The binder covers a surface of bacterial 7-carboxy-7-deazaguanine synthase near the end of the enzyme's chain, where helices and an intervening loop present hydrophobic side chains among charged ones. The binder itself is a 65-residue, three-helix miniprotein.

Target sequence: MKINEIFKSIQGETSYAGLPCTFIRITGCNLRCRYCDTTYAYEDGVEMSMNSILESIHDFSSNLVCITGGEPLSNEDTPLLIQRLLDKNYTVLVETNGSYDIRTIPEKAVTIMDIKCPGSTMSHTMHWQNIAYLRQSDEVKFVLASRDDYKWTKDVIQKYNLSEIAKVLLGTVFNTIAPRSVVQWILEDNLKVRFQLQLHKYIWEPHTRGV

Starting binder: PSEPEREFLEILEAMAEVLKKQGNPRLYAAARSILQRAQEAIANGEDLEEILAEYFELQEAIIEA

Structure prediction before any mutation:
């Protein structure tokens, strides 16, 4: 399968934020979201066998693995990779854009499903049946570019009762709306969601703080 | 402070402002404490791991309130 990158870092998002995490970025995506921050994963990567992928991460000290991309579910081999990782007792997170049927994700993995807001221009691509397949351990993420996206997100959360089904996280598109404004709206509206910090590597890189 | 650090402080300020207006003194005090310690840690070049853990706990407490 074509792999864009494999690296160890700290999970900066989800309810697993702050934990050491191995990231496996799958090459390929079926969407072209207006504000995609990982466009380099659309086509760039190296063909790797399942054994080569597992060997490359074996010496990492992290039991937490995040499968991301592009869109991991656009690759037909992704469910097998997830199962191989689970069989080796990894904790597996799968980040998906929600346009594919998430039932292909093995039950023991945690699904982190994006719901594409209108500002992404990709909201029409959502496989809305996926909401019925979510579990309490799963997470739903909305990335907002505007106040209109926030209003739309509130309507979706209410329509599907999402906060009772899974953990709901709201984030912002870089350089569009201020994170502080979204946090104010969440609190003023008493919306039962989490604001997702976008912690870049610099916020806890001690060797860069004195510069 | 770095751009991510400045963004984090702005978020904490917004939380404290709204919690004060809503009349929740325990959550307001928690938000203010986190903000002050984040400002000190950034000024001293200290890591934010413990402060981030408290931020996540504050979010859970707000959701349950």
């Amino acid at each position: 399968m074509k792999i864009n990158e494999i690296f160890k870092s700290i999970q900066g998002e989800t309810s697993y934020a702050g934990l050491p995490c191995t990231f496996i970025r799958i090459t390929g995506c079926n969407l072209r979201c207006r504000y995609c921050d990982t466009t380099y994963a659309y086509e760039d990567g190296v063909e790797m066998s399942m054994n080569s992928i597992l060997e490359s991460i074996h010496d990492f000290s992290s039991n937490l693995v995040c499968i991301t991309g592009g869109e991991p579910l656009s690759n037909e081999d992704t469910p097998l990779l997830i199962q191989r990782l689970l069989d080796k007792n990894y904790t597996v997170l799968v980040e998906t854009n929600g346009s594919y049927d998430i039932r292909t994700i093995p039950e023991k993995a945690v699904t982190i499903m994006d719901i594409k807001c209108p500002g992404s221009t990709m909201s029409h691509t959502m496989h809305w049946q996926n909401i019925a397949y979510l579990r309490q351990s799963d997470e739903v993420k909305f990335v907002l570019a505007s106040r209109d996206d926030y209003k739309w997100t509130k309507d979706v959360i209410q329509k599907y009762n999402l906060s009772e089904i899974a953990k709901v996280l709201l984030g912002t598109v870089f350089n569009t709306i201020a994170p502080r404004s979204v946090v104010q709206w969440i609190l003023e509206d008493n919306l039962k969601v989490r604001f997702q910090l976008q912690l870049h590597k610099y916020i806890w890189e001690p060797h860069t703080r004195g510069v | 402070p770095s751009e991510p650090e400045r963004e984090f402080l702005e978020i904490l300020e917004a939380m404290a402002e709204v919690l004060k207006k809503q009349g929740n003194p325990r959550l307001y005090a928690a938000a203010r404490s986190i903000l002050q310690r984040a400002q000190e840690a950034i000024a001293n070049g200290e890591d934010l791991e413990e402060i981030l853990a408290e931020y996540f706990e504050l979010q859970e407490a707000i959701i349950e309130a």

No binding is measured here, and every structure and outcome comes from a computer prediction. Each trial makes one or more swaps in the working design, the best binder so far, and is compared with it.

## Trial 1: Position 55

Does swapping tyrosine 55 to phenylalanine strengthen binding? Yes, predicted binding improves, and Phe55 joins the working design.

On the binder's third helix, Tyr55 rests against target Leu197 and hydrogen-bonds to the backbone of target Phe195. Phenylalanine gives up that bond but keeps the packing, while binder Gln59 and Glu60 gain packing against target Phe195 and Arg194, respectively. Removing the hydroxyl may let the helix settle more snugly.

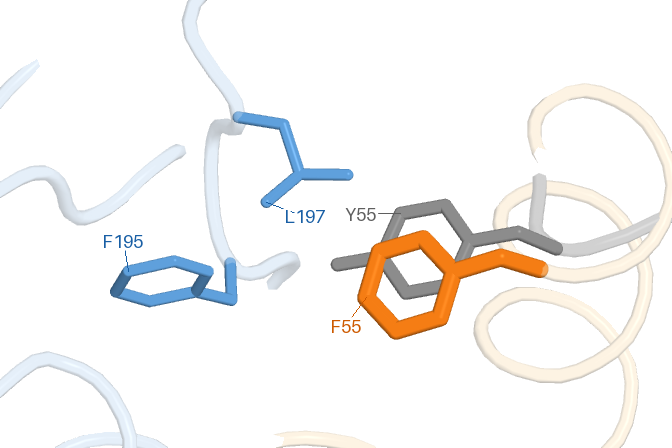
Tyrosine 55 to phenylalanine, with the old side chain in gray, the new in orange, and target Phe195 and Leu197 in blue. The close-ups each come from a single predicted structure, whose polar contacts are dashed; the text counts only contacts that most of the models share.

## Trial 2: Positions 52 and 62

Would leucine 52 to methionine, with isoleucine 62 to tryptophan, make binding worse or better? Worse, the prediction says, so neither is kept.

Both sit on the third helix. Met52 keeps target Leu199 and trades Ile203 for Leu197 and Tyr202. Ile62 touches target Leu187, whereas Trp62 also reaches Ile186, Asn190, Leu191 and Lys192, forming a backbone hydrogen bond with the last. However, binder Ile63 loses its own bond to that lysine, and binder Ile11 loses target Phe195. The bulky ring may disturb the fit, though neither swap is tested alone.

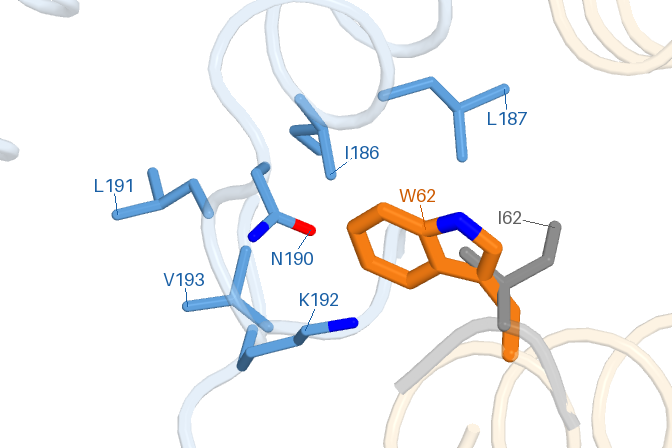
Isoleucine 62 to tryptophan, beside target Ile186, Leu187 and Asn190 through Val193.

## Trial 3: Positions 8 and 14

Should phenylalanine 8 to leucine, with alanine 14 to valine, keep, gain or lose binding? The pair is expected to gain, and both enter the working design.

On the first helix, Leu8 retains target Tyr202 but lets go of Leu197. Ala14 only grazes target Arg180, while the larger Val14 nestles against Arg180 and Gln184. Binder Val18 loses that glutamine, and binder Glu49 picks up target Ile203. Valine plausibly fills spare room, but the credit belongs to the pair.

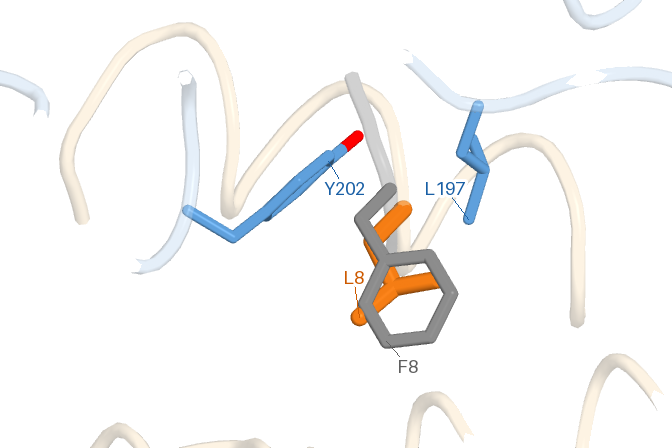
Phenylalanine 8 to leucine, with target Leu197 and Tyr202.

## Trial 4: Position 11

Does isoleucine 11 to methionine reduce binding? No, modelled binding holds, but without a gain the working design keeps Ile11.

This first-helix residue lies against target Pro179, Val183 and Phe195. Methionine preserves those contacts and adds target Arg180, while binder Glu7 loses its hydrogen bond to target Tyr202. Either hydrophobic side chain seems to suit this patch.

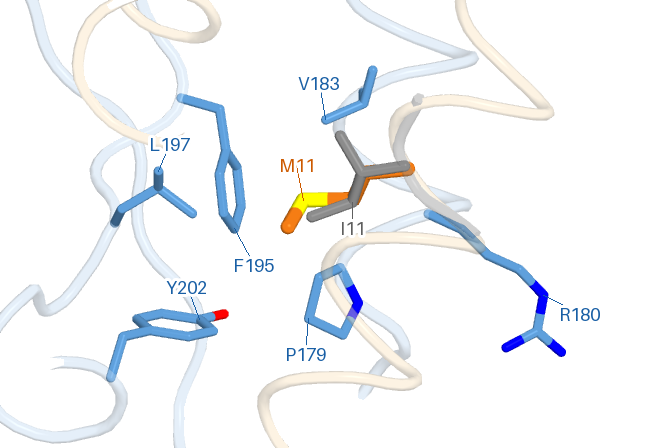
Isoleucine 11 to methionine, with target residues including Pro179, Arg180, Val183 and Phe195.

## Trial 5: Position 4

Does proline 4 to alanine strengthen binding? No, predicted binding stays about the same, and Pro4 remains.

At the start of the first helix, either residue touches target Lys201 and Tyr202 and makes a backbone hydrogen bond to the tyrosine. The proline ring appears dispensable.

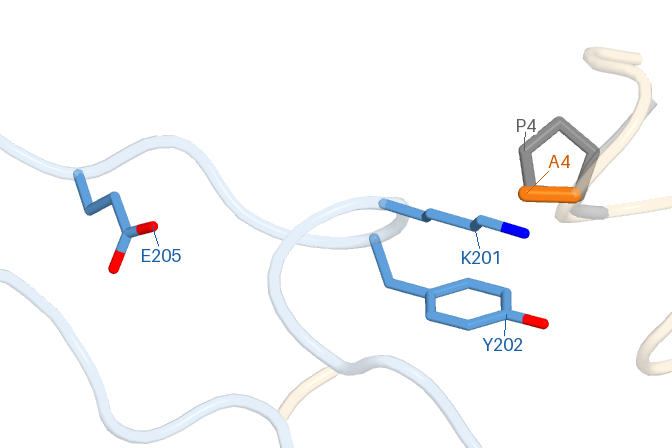
Proline 4 to alanine, near target Lys201, Tyr202 and Glu205.

## Trial 6: Position 54

Would glutamate 54 to glutamine make binding worse or better? Neither, by the computation, so the swap is set aside.

Charged or neutral, this third-helix residue has no lasting contact with the target, which probably explains the indifference.

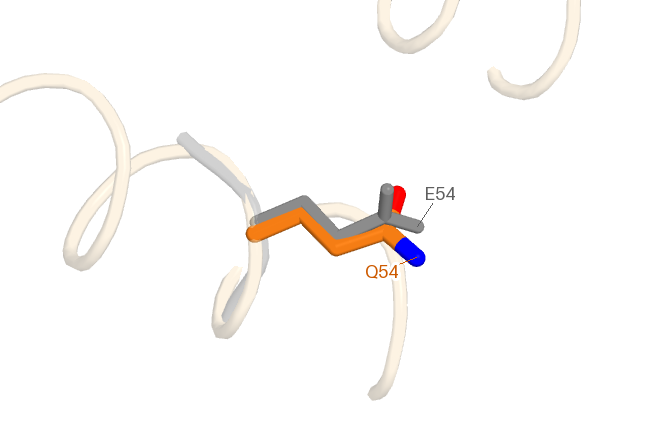
Glutamate 54 to glutamine, with no target residue close enough to draw.

## Trial 7: Position 31

Is alanine 31 to threonine expected to keep, gain or lose binding? It is predicted to keep it, and the working design is unchanged.

Neither side chain engages the target from this spot on the second helix. Binder Val14 gains contact with target Val183, to no evident benefit.

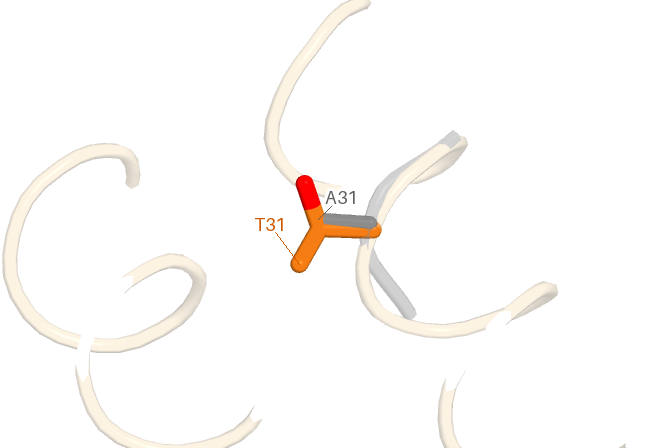
Alanine 31 to threonine, with no target residue within drawing range.

## Trial 8: Position 5

Does glutamate 5 to glutamine reduce binding? No, computed binding holds level, and Glu5 stays.

Both versions of this first-helix residue merely brush target Tyr202, suggesting that the charge contributes little in the working design.

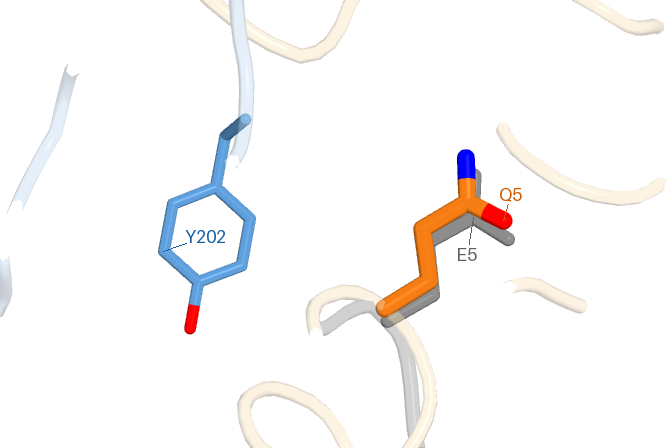
Glutamate 5 to glutamine, beside target Tyr202.

## Trial 9: Positions 5 and 53

Does glutamate 5 to glutamine strengthen binding when joined by alanine 53 to phenylalanine? No, the prediction is about the same, and neither is adopted.

Gln5 again skims target Tyr202. On the third helix, Phe53 finds no steady partner on the target, just like alanine, so its extra hydrophobic surface apparently goes unused.

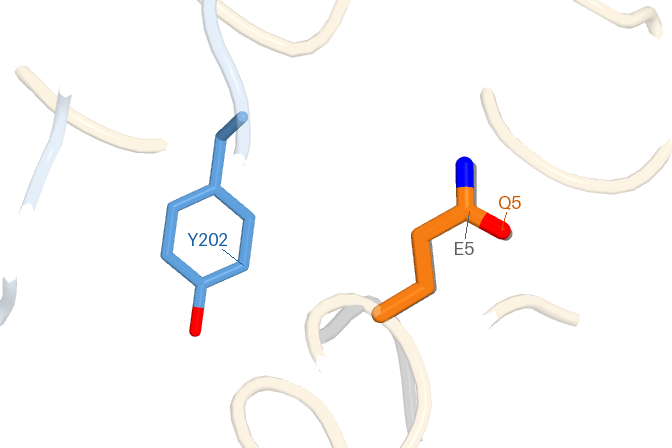
The glutamate 5 to glutamine swap of this pair, with target Tyr202.

## Trial 10: Positions 4 and 51

Would proline 4 to alanine, with isoleucine 51 to valine, leave binding worse or better? Neither, in the model, and the working design stands.

This time Ala4 keeps only its packing on target Tyr202, losing the hydrogen bond and target Lys201. Binder Glu49 also parts from target Ile203, so these contacts seem expendable. Position 51, on the third helix, has no steady target contact before or after.

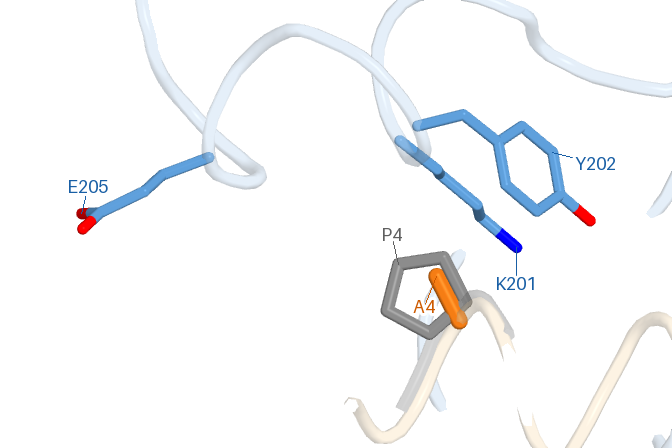
The proline 4 to alanine swap of this pair, with target Lys201, Tyr202 and Glu205.

## Trial 11: Positions 11 and 20

Should isoleucine 11 to methionine, with lysine 20 to arginine, keep, gain or lose binding? It is expected to keep it, and neither swap carries forward.

Met11 again adds target Arg180 to isoleucine's contacts, and binder Glu7 again loses its bond to target Tyr202. Farther along the first helix, position 20 stays positive and unengaged.

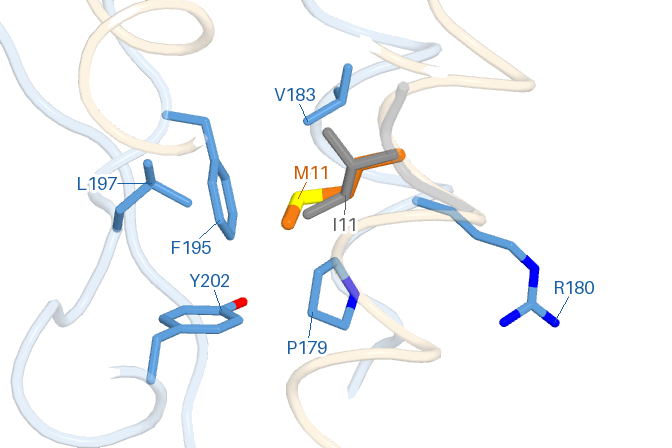
Isoleucine 11 to methionine, among target Pro179, Arg180, Val183, Phe195, Leu197 and Tyr202.

## Trial 12: Positions 10 and 52

Does glutamate 10 to methionine, with leucine 52 to isoleucine, reduce binding? No, predicted binding holds, leaving the working design as it is.

On the first helix, Met10 still leans on target Arg180 but cannot form glutamate's salt bridge. Ile52 keeps target Leu199 and Tyr202 and adds Leu197. Binder Glu7 loses its bond to target Tyr202, and binder Ile11 loses target Phe195. The losses may be minor, or the new packing may offset them.

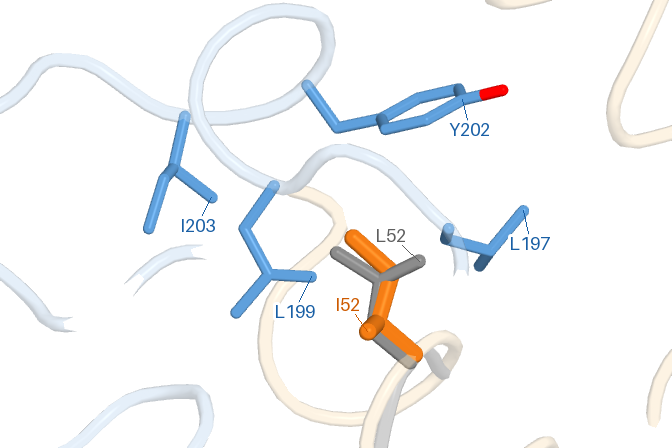
Leucine 52 to isoleucine, with target Leu197, Leu199, Tyr202 and Ile203.

## Trial 13: Position 33

Does serine 33 to arginine strengthen binding? No, modelled binding is much the same, so Ser33 stays.

Like serine, the long arginine makes no stable contact with the target from the second helix. Binder Glu49 loses target Ile203 without apparent cost.

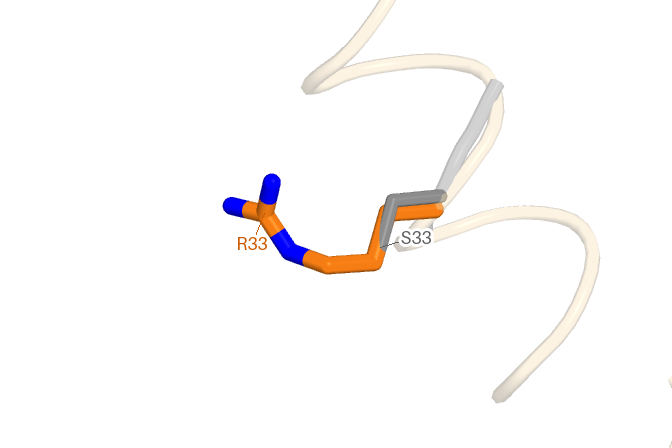
Serine 33 to arginine, with no target residue near enough to show.

## Trial 14: Positions 11 and 22

Would isoleucine 11 to arginine, with glutamine 22 to threonine, make binding worse or better? Far worse, the model predicts, and both are discarded.

The variant cannot be placed reliably on the target, so only the old contacts offer clues. Arginine would push a charge into the hydrophobic patch of target Pro179, Val183 and Phe195. Threonine may be too short for the hydrogen bond that first-helix Gln22 makes to the backbone of target Leu187. Either or both could be responsible.

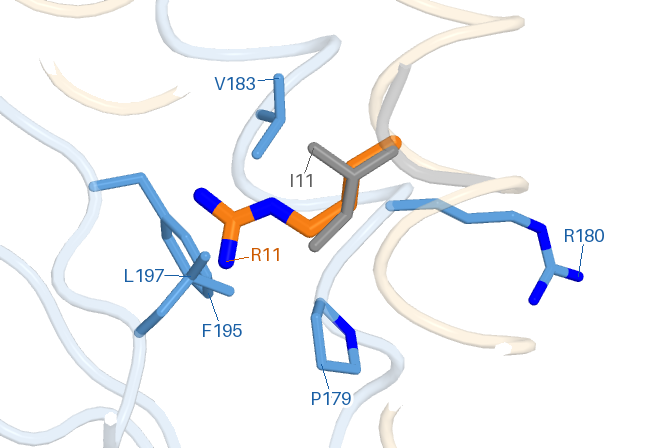
Isoleucine 11 to arginine, laid onto the working design's pose near target Pro179, Val183 and Phe195.

## Trial 15: Positions 8 and 15

Is leucine 8 to aspartate, with methionine 15 to arginine, expected to keep, gain or lose binding? It is predicted to lose a great deal, and neither is kept.

No dependable bound arrangement emerges. In the working design's first helix, Leu8 lies against target Tyr202, and Met15 covers target Val183 and Leu187. Burying charges there is probably costly, although the two effects cannot be separated.

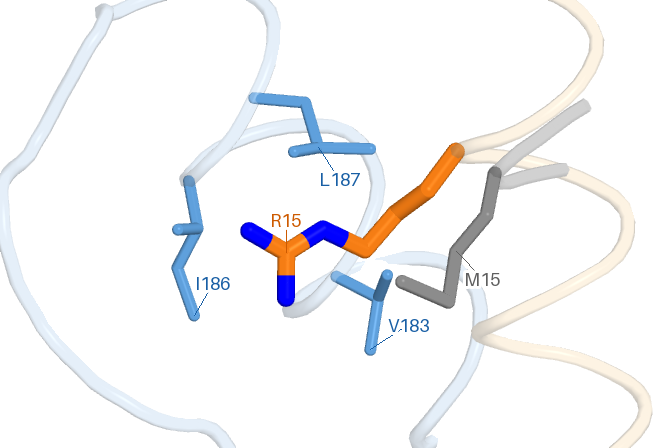
Methionine 15 to arginine, overlaid on the working design's pose beside target Val183, Ile186 and Leu187.

## What the target wants

The best design overall comes from trial 3 and carries tyrosine 55 to phenylalanine, phenylalanine 8 to leucine and alanine 14 to valine. It is predicted to bind better than the starting binder, with a confidently modelled interface.

Final binder: PSEPERELLEILEVMAEVLKKQGNPRLYAAARSILQRAQEAIANGEDLEEILAEFFELQEAIIEA

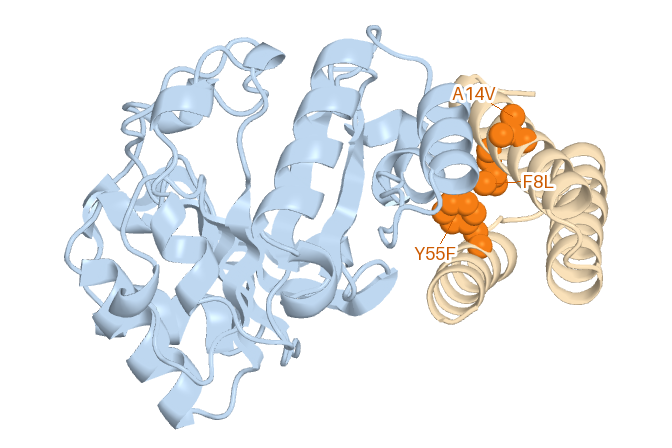
The final complex, with the target pale blue, the binder pale orange and the changed side chains as orange spheres.

The predictions favor a hydrophobic face built from the binder's first and third helices. On the first, position 11 takes isoleucine or methionine against target Pro179, Val183 and Phe195, while binder Met15 and Val18 cover target Leu187. Binder Leu8 and Val14 are favored as a pair. On the third, phenylalanine is preferred to tyrosine at 55, against target Leu197, and leucine or isoleucine appears to serve at 52.

Polar contacts complete the modelled interface, though none of the following is tested alone. Binder Gln22 and Gln59 hydrogen-bond to the target backbone, and binder Glu60 pairs with target Arg194.

The predictions argue against charges at binder positions 8, 11 and 15, and against tryptophan at 62 alongside methionine at 52, with all of these warnings resting on paired swaps. The swaps tried away from the interface bring no predicted gain.